Biochemist: Which surface of the target does this antibody Fv cover?

Structural biologist: A mostly helical face of a stress-response A/B barrel domain-containing protein from Eubacteriales, with prolines, alanines and aromatic rings flanked by acidic side chains. The structures and every effect on binding are computed, not measured.

Biochemist: The target sequence is: MIRHMIFWNLAEENADRVETERFLKETFAAMVGAVPGLRAAHIGFDQWLGTHGVGLSCDLDSMEALAAYQDYPPHVAFKRWAKVHLKDRCCVDLEVAE

The starting design, numbered sequentially along each chain, is: VH: EVKLHQSGAELVNPGASVKISCKAPGYNVRVNLWEWVKQRPGHGLEWIGEIMPGIGLINYNEKFKDKATFTADTSSNTAYMQLSSLTSDDSAVYYCAKGGSQYWGQGTTVTVSS VL: DIELTQSPSSMYASLGERVTITCKASQDIGKVLNWFQQKPGKSPKTLIYHASLLEDGVPSRFSGSGSGQDYSLIISSLEFEDMGIYYCLQYRSSPYTFGGGTKLELK

The two are predicted to dock like this:
């Protein structure tokens, strides 16, 4: 299993945080049922001393499933939104025992 | 189980418009990517376009941009495609799909009378 | 637009036979291609996504391969229920485009 972890900051400090969080959580909940090989996704705001304000953790079946996820249309659509609303992206992909 | 439900078959006159609905009970229309596909006998499958309402994403295949209009209604949780100025070439089965063509509706047959 | 050319357009095959259907893209699509099966009067069903990954619930006799411009769907041992029309779809670039289809019939 691959754990795909991504972190961002909000592009604007005064963004509506309640609506942004709702949108992010609903969007990734919809992807779990739609994107093949995506087992789980958790997204939310940093709660303490993180260097980034927003974190996403995705669990994928394999490296091949991760590659497919990157190209899958719902995820591509999210990336277009993220380009405008998120910044300072960093990521790591971990192999995790099942 | 994901089931997409489309509105029923339409028999219409040339020049008219039709509006096809697509609904996935339990799924939020705003955060899902909806796609529309045309199938005529002997002509295979044609991608009409896609909509994801929550981000304002609407992409039309240029071939259909003057024919099809995508909308969504959050209060009824329903995606729609309207086809305008119908001709015999528009007689087809129309599908909605969700999640990048992962789940398909049952199809809506549109017949344009002579 | 990216054009997908499927071959053959139709074919007859016997039960137990290995069947290969090809899809050639007019440009490199980086494995961003799905395979669908459609039976008469039914909506399409996804078999293979991203060129080679098997959809949940699809029999293991189905497989996909390819890269760049050249892709294949393989049925290792044909069964009666496998008859129908097979389509490839590229979603690398808008507009997304389907191949012309391959009708598979029992010999």
């Amino acid at each position: 299993m691959i754990r795909h972890m991504i972190f961002w900051n909000l592009a604007e400090e005064n963004a509506d945080r309640v609506e942004t969080e709702r949108f992010l959580k609903e969007t990734f909940a919809a992807m779990v049922g739609a994107v093949p090989g995506l087992r789980a996704a958790h997204i939310g705001f940093d709660q303490w001393l993180g260097t980034h304000g927003v974190g996403l953790s995705c669990d994928l079946d394999s490296m091949e499933a991760l590659a497919a996820y990157q190209d899958y249309p719902p995820h591509v659509a999210f990336k277009r939104w993220a380009k405008v609303h998120l910044k300072d992206r960093c990521c790591v992909d971990l192999e995790v025992a099942e | 189980e994901v089931k997409l439900h489309q509105s029923g078959a339409e028999l219409v006159n040339p020049g008219a418009s039709v509006k096809i609905s697509c609904k996935a009970p339990g799924y939020n229309v705003r955060v899902n990517l909806w796609e529309w596909v045309k199938q005529r006998p002997g002509h295979g499958l044609e991608w009409i376009g896609e909509i994801m309402p929550g981000i304002g994403l609407i992409n039309y295949n240029e071939k259909f941009k003057d024919k099809a209009t995508f909308t969504a209604d959050t209060s009824s949780n329903t995606a729609y495609m309207q086809l305008s100025s119908l001709t015999s070439d528009d007689s087809a089965v129309y599908y909605c799909a969700k999640g990048g063509s992962q789940y398909w509706g049952q199809g809506t047959t549109v017949t344009v009378s002579s | 637009d990216i054009e997908l050319t499927q071959s053959p357009s139709s074919m007859y095959a016997s039960l137990g036979e290995r069947v290969t259907i090809t899809c050639k893209a007019s440009q490199d699509i980086g494995k961003v291609l799905n395979w669908f099966q459609q039976k008469p009067g039914k909506s399409p069903k996804t078999l293979i996504y991203h060129a080679s990954l098997l959809e949940d619930g699809v029999p293991s006799r189905f497989s996909g391969s390819g890269s760049g411009q050249d892709y294949s769907l393989i049925i290792s041992s044909l069964e009666f229920e496998d008859m129908g029309i097979y389509y490839c779809l590229q979603y690398r670039s808008s507009p997304y485009t389907f191949g012309g289809g391959t009708k598979l019939e029992l010999k």

The first candidate is heavy-chain Tyr103Phe, in CDR-H3, where the tyrosine hydrogen-bonds to the backbone of target Gly33. What is the expected outcome?

Structural biologist: Likely improved, so this becomes the best design so far. The phenylalanine rests against target Gly33 and Ala34, though its hydrogen bond is gone, as is one from heavy-chain Gly99 to target Tyr72. The contacts alone don't explain the gain.

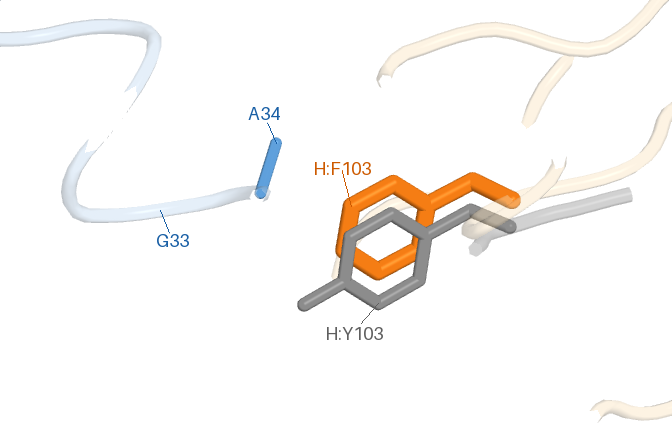
Heavy-chain Tyr103Phe beside target Gly33 and Ala34, with the old side chain gray, the new one orange and target residues blue. Only one of the repeated predictions is pictured each time, with dashes for its possible hydrogen bonds; only those that persist from model to model count as bonds in the text.

Biochemist: Would binding strengthen with heavy-chain Met52Ile and Phe103Tyr plus light-chain Tyr91Ser? Met52 grazes target Thr27 and Ala77, Phe103 covers Gly33 and Ala34, and Tyr91 lies against Tyr72 and Pro73.

Structural biologist: No, it is predicted to weaken greatly. No reliable pose emerges, so there are no contacts to interpret, and blame can't be assigned to one mutation.

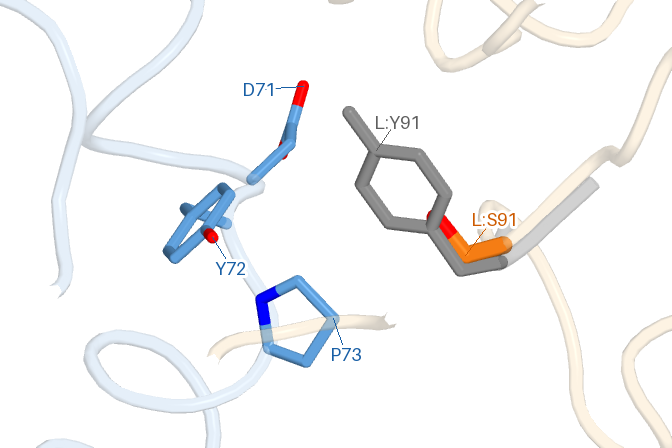
Light-chain Tyr91Ser with target Asp71, Tyr72 and Pro73.

Biochemist: What about heavy-chain Asn28Lys and Ile55Ser with light-chain Tyr91Asn? Asn28 hydrogen-bonds to target Glu26, Ile55 sits against Phe23, Ala77 and Trp81, and Tyr91 meets Tyr72 and Pro73.

Structural biologist: Likely a large loss. Lys28 forms a salt bridge with target Glu26, but Ser55 loses Ala77 and Asn91 only brushes Pro73. Heavy-chain Arg30 also ends up near the like charge of target Arg22. A polar serine probably suits the aromatic patch poorly, though that effect isn't isolated.

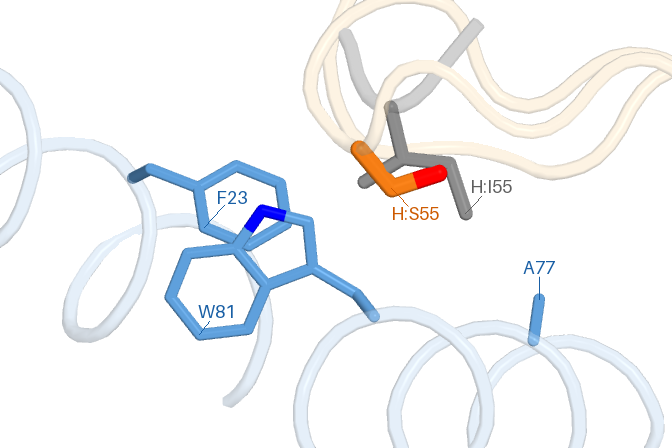
Heavy-chain Ile55Ser with target Phe23, Ala77 and Trp81.

Biochemist: Do heavy-chain Arg30Ala and Ile55Val with light-chain Tyr49Ile make a weaker binder? Arg30 now only skims target Phe23 and Glu26, Ile55 has its hydrophobic patch, and the framework Tyr49 contacts Pro36 and Ala68.

Structural biologist: Stronger, in fact, by prediction, and all three carry forward. Ala30 has no stable contact, Val55 keeps target Phe23, Ala77 and Trp81, and Ile49 keeps Pro36. Heavy-chain Gly100 and Gln102 lose hydrogen bonds to target Tyr72. Trimming bulk while staying hydrophobic may help, but no single mutation can take the credit.

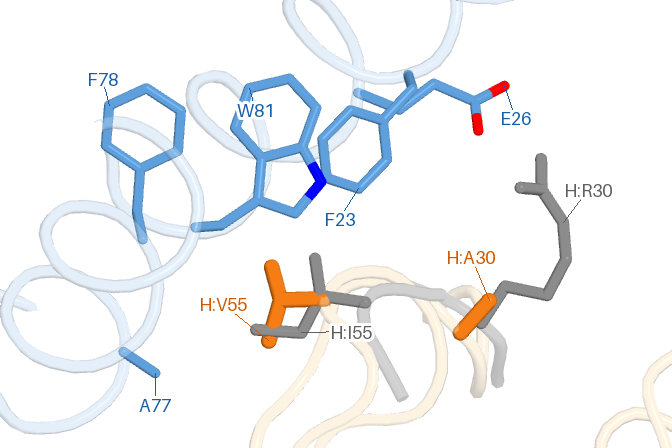
Heavy-chain Ile55Val and Arg30Ala with target Phe23, Glu26, Ala77, Phe78 and Trp81.

Biochemist: How does heavy-chain Gly100Asp compare with the best design so far? This CDR-H3 glycine just reaches target Pro73.

Structural biologist: Likely much impaired. The aspartate presses against target Tyr72 and Pro73. I infer that a carboxylate pays for shedding water there without finding a positive partner, or that the loop needs glycine's flexibility.

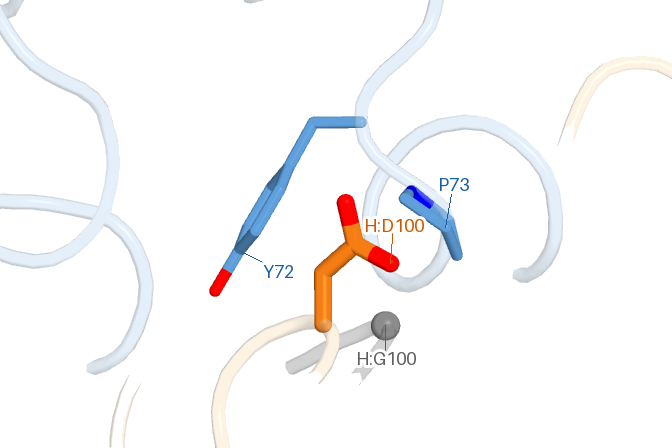
Heavy-chain Gly100Asp with target Tyr72 and Pro73.

Biochemist: Would heavy-chain Phe103Asn strengthen binding? In the current design the ring only grazes target Ala34.

Structural biologist: No, predicted binding stays about the same, and Phe103 remains. The asparagine makes no lasting contact, which suggests the ring's packing contributes little here.

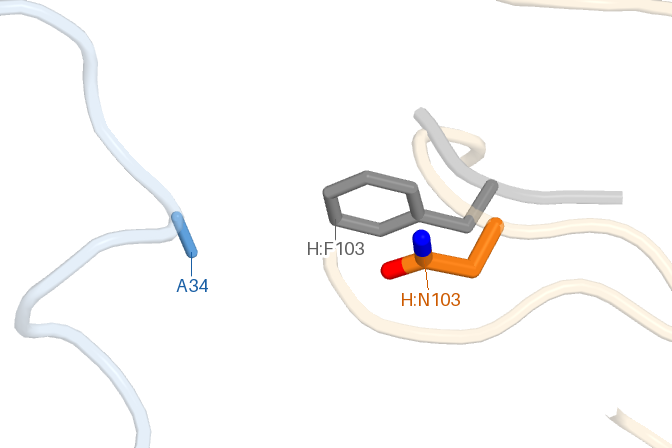
Heavy-chain Phe103Asn with target Ala34.

Biochemist: What's the likely effect of heavy-chain Leu33Phe with light-chain Val32Leu? In their respective CDR1 loops, Leu33 rests on target Pro73 and Pro74, and Val32 on Asp71.

Structural biologist: Likely a loss. Phe33 extends to target Ala77 and Leu32 still meets Asp71, but light-chain His50 loses its packing and hydrogen bond with Asp71. The extra bulk may nudge the neighbouring loops out of place.

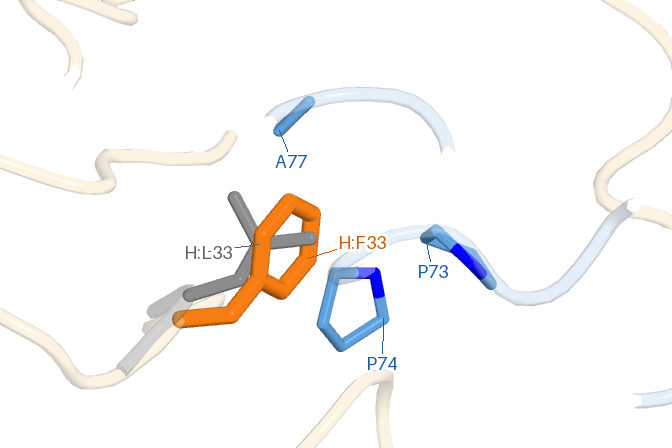
Heavy-chain Leu33Phe with target Pro73, Pro74 and Ala77.

Biochemist: Does heavy-chain Gly54Asp weaken binding? That CDR-H2 glycine is at the fringe of target Phe23 and Trp81.

Structural biologist: Yes, it is a weaker binder in the prediction. The aspartate contacts target Phe23 but comes close to Glu19, so repulsion between the negative charges is a plausible cost. Losing glycine's backbone freedom may matter too.

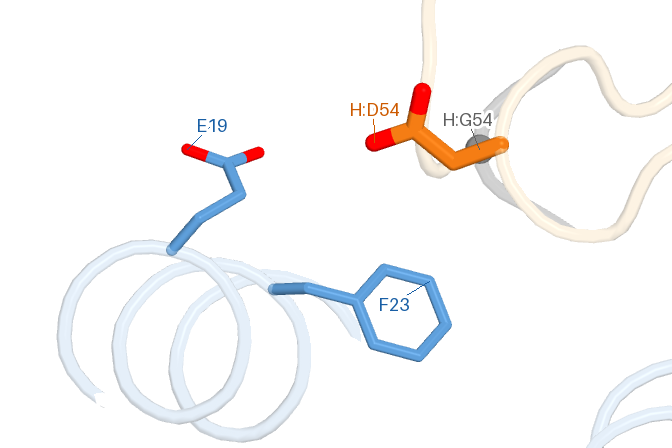
Heavy-chain Gly54Asp with target Glu19 and Phe23.

Biochemist: What is expected of heavy-chain Ser101Ala with light-chain Tyr91Ser? Ser101 has no stable target contact, and Tyr91, in CDR-L3, leans on target Pro73.

Structural biologist: Likely improved, and both join the best design so far. Ala101 also stays clear of the target, and Ser91 only brushes Pro73. However, heavy-chain Gln102 now lies against target Tyr72 and regains its hydrogen bond, while heavy-chain Phe103 settles onto Ala34. The pair may act indirectly, by reseating CDR-H3. Ser91 was also in an earlier losing combination, so its context evidently matters.

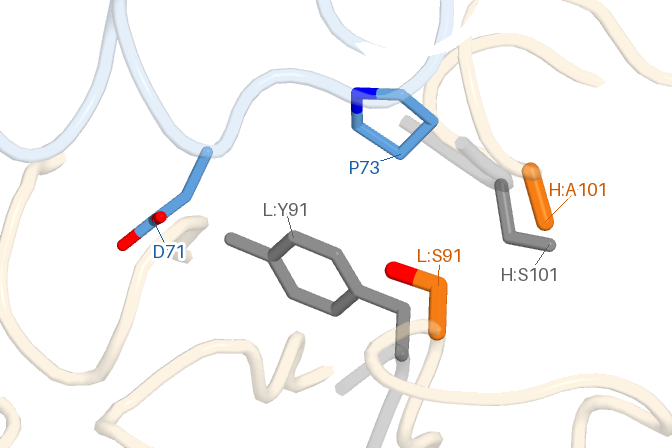
Light-chain Tyr91Ser and heavy-chain Ser101Ala with target Asp71 and Pro73.

Biochemist: Would heavy-chain Leu33Phe on its own strengthen this design? The leucine still sits on target Pro73 and Pro74.

Structural biologist: No, predicted binding falls sharply. The ring again keeps both prolines and adds target Ala77, yet this time no other mutation shares the blame. A rigid aromatic ring is probably too large here, however much it touches.

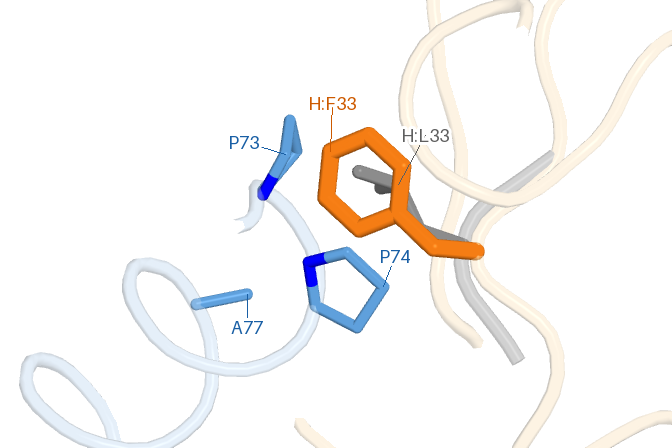
Heavy-chain Leu33Phe with target Pro73, Pro74 and Ala77.

Biochemist: What's the likely effect of heavy-chain Val55Gln with light-chain Tyr96Gln? Val55 nestles against target Phe23 and Trp81, while Tyr96 skims Pro73.

Structural biologist: Likely a large loss. Gln55 adds target Ala77 and Phe78, hydrogen-bonding to the Phe78 backbone, and Gln96 makes no lasting contact. Burying an amide among aromatic rings may cost more than that bond returns, although either mutation could be responsible.

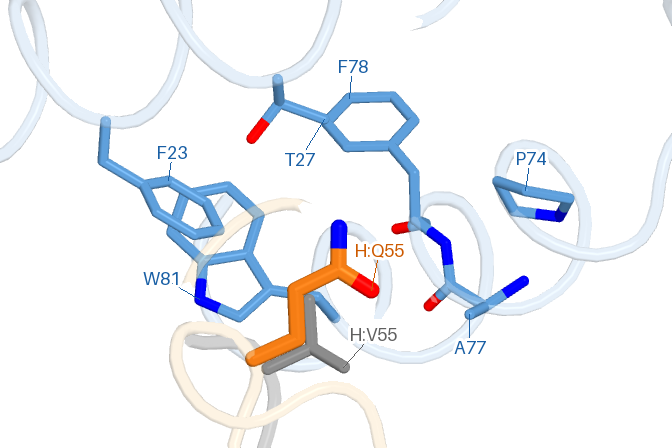
Heavy-chain Val55Gln with target Phe23, Thr27, Pro74, Ala77, Phe78 and Trp81.

Biochemist: Is the binder weaker with heavy-chain Asn28Ser? The asparagine hydrogen-bonds to target Glu26 from CDR-H1.

Structural biologist: Not weaker, just equivalent in the prediction, so Asn28 stays. The serine hardly reaches target Glu26, while heavy-chain Tyr27 picks up target Ala30. The hydrogen bond seems dispensable, or the new packing offsets it.

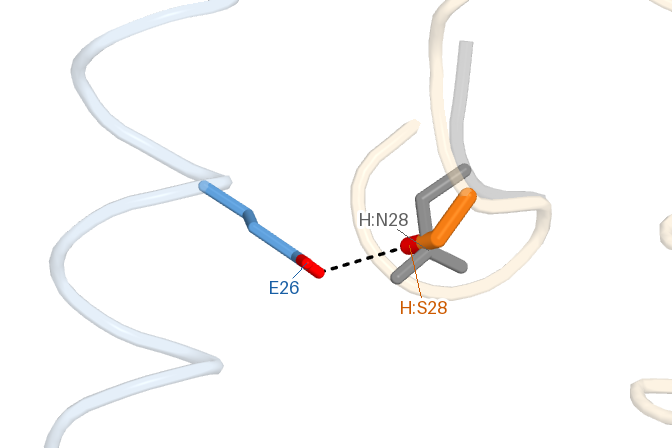
Heavy-chain Asn28Ser with target Glu26.

Biochemist: How do heavy-chain Gly54Met and Val55Tyr with light-chain His50Tyr compare? Gly54 grazes target Phe23 and Trp81, and Val55 rests on them. His50 covers target Ala67, Ala68 and Asp71, hydrogen-bonding to the aspartate.

Structural biologist: Likely much impaired. Met54 lies on target Phe23 and Trp81. Tyr55 trades Phe23 for Thr27 and Phe78, keeps Trp81 and hydrogen-bonds to Thr27. Tyr50 reproduces the histidine's contacts. Crowding at the CDR-H2 tip is a possible cause, but the mutations can't be separated.

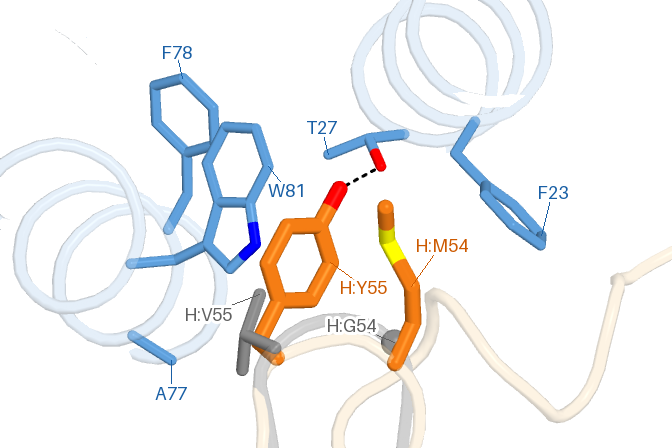
Heavy-chain Val55Tyr and Gly54Met with target Phe23, Thr27, Ala77, Phe78 and Trp81.

Biochemist: Would heavy-chain Gly54Ser and Gly99Tyr with light-chain Leu53Met strengthen binding? Gly54 borders target Phe23 and Trp81, Gly99 skims Tyr72, Pro73 and Pro74, and Leu53 spans Pro36 and Glu64.

Structural biologist: No, it is expected to weaken greatly. Ser54 meets target Phe23 and hydrogen-bonds to Thr27, Tyr99 presses on Tyr72 and both prolines, and Met53 loses Glu64. Heavy-chain Gln102 loses its hydrogen bonds to target Tyr72 and the Ala34 backbone, so the new ring may be displacing CDR-H3.

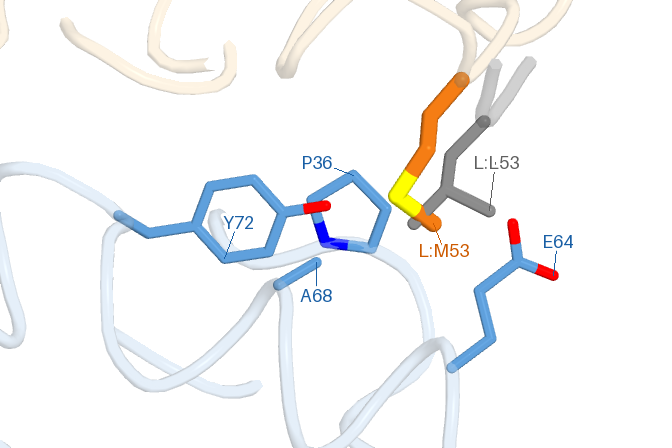
Light-chain Leu53Met with target Pro36, Glu64, Ala68 and Tyr72.

Biochemist: What's the likely effect of light-chain His50Val? This is the CDR-L2 histidine that lies across target Ala67 and Ala68 and hydrogen-bonds to Asp71.

Structural biologist: Likely a large loss, with no trustworthy pose. Valine cannot donate a side-chain hydrogen bond and lacks the flat ring, so I infer that the histidine anchors this part of the interface.

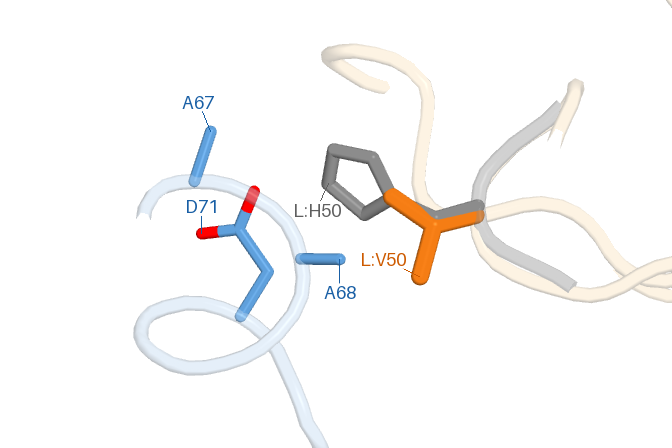
Light-chain His50Val, laid onto the earlier design's pose, with target Ala67, Ala68 and Asp71.

Biochemist: Does light-chain Glu55Leu make a weaker binder? The glutamate only brushes target Ala34.

Structural biologist: It is predicted to be equivalent, and isn't kept. The leucine reaches target Pro36, but light-chain Ser52 and Leu53 let go of target Glu64, and heavy-chain Gln102 loses its packing on Tyr72. Gains and losses may cancel.

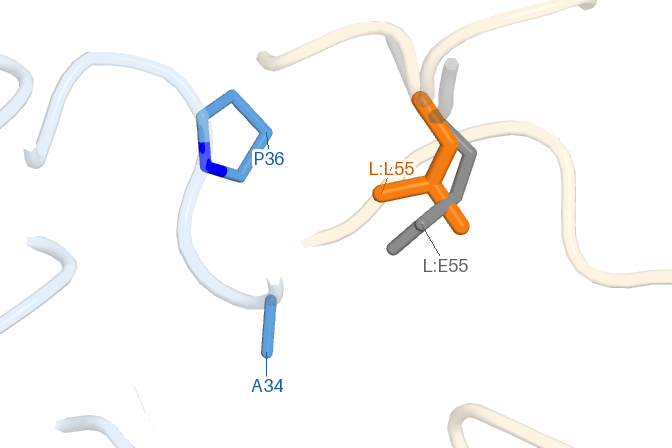
Light-chain Glu55Leu with target Ala34 and Pro36.

Biochemist: What is expected of heavy-chain Gly99Leu with light-chain Tyr96Gly? Gly99 lightly touches target Tyr72, Pro73 and Pro74, and Tyr96 grazes Pro73.

Structural biologist: Likely much impaired, and no dependable pose appears. Leucine might crowd CDR-H3, or removing the tyrosine might undermine the junction between the antibody chains, but there are no contacts to decide it.

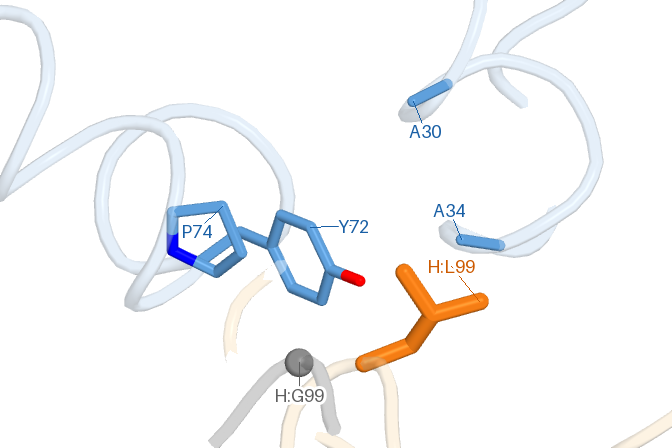
Heavy-chain Gly99Leu with target Ala30, Ala34, Tyr72 and Pro74.

Biochemist: Which design comes out best overall?

Structural biologist: The one with heavy-chain Arg30Ala, Ile55Val, Ser101Ala and Tyr103Phe, plus light-chain Tyr49Ile and Tyr91Ser. It is predicted to bind far better than the start, with a confidently modelled interface.

Its sequence is: VH: EVKLHQSGAELVNPGASVKISCKAPGYNVAVNLWEWVKQRPGHGLEWIGEIMPGVGLINYNEKFKDKATFTADTSSNTAYMQLSSLTSDDSAVYYCAKGGAQFWGQGTTVTVSS VL: DIELTQSPSSMYASLGERVTITCKASQDIGKVLNWFQQKPGKSPKTLIIHASLLEDGVPSRFSGSGSGQDYSLIISSLEFEDMGIYYCLQSRSSPYTFGGGTKLELK

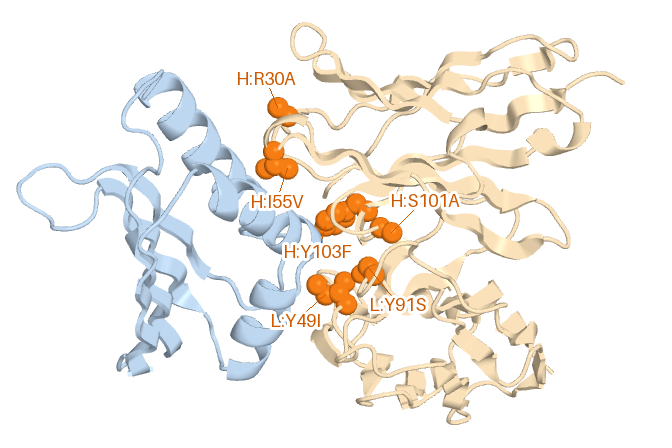
The final complex, with the target pale blue, the binder pale orange and side chains that differ from the start as orange spheres.

Biochemist: So what does this target want from a binder?

Structural biologist: The predictions favor modest aliphatic side chains on its nonpolar patches: heavy-chain Val31 and Val55 around target Phe23 and Trp81, heavy-chain Leu33 on Pro73 and Pro74, and light-chain Ile49 and Leu53 on Pro36.

They also favor well-placed polar partners. Light-chain His50 hydrogen-bonds to target Asp71, which also forms a salt bridge with light-chain Arg92. Light-chain Ser52 bonds to target Glu64, and heavy-chain Gln102 to Tyr72 and the Ala34 backbone. Heavy-chain positions 28 and 103 and light-chain position 55 each tolerate a substitution.

The predictions argue against a ring at heavy-chain position 33, aspartate at heavy-chain 54 or 100, and valine at light-chain 50. From combinations alone, they also discourage polar or bulky residues at heavy-chain 55 and large ones at heavy-chain 99. Keep the glycines at heavy-chain 54, 99 and 100, since on this surface a larger side chain often touches more while its predicted binding falls.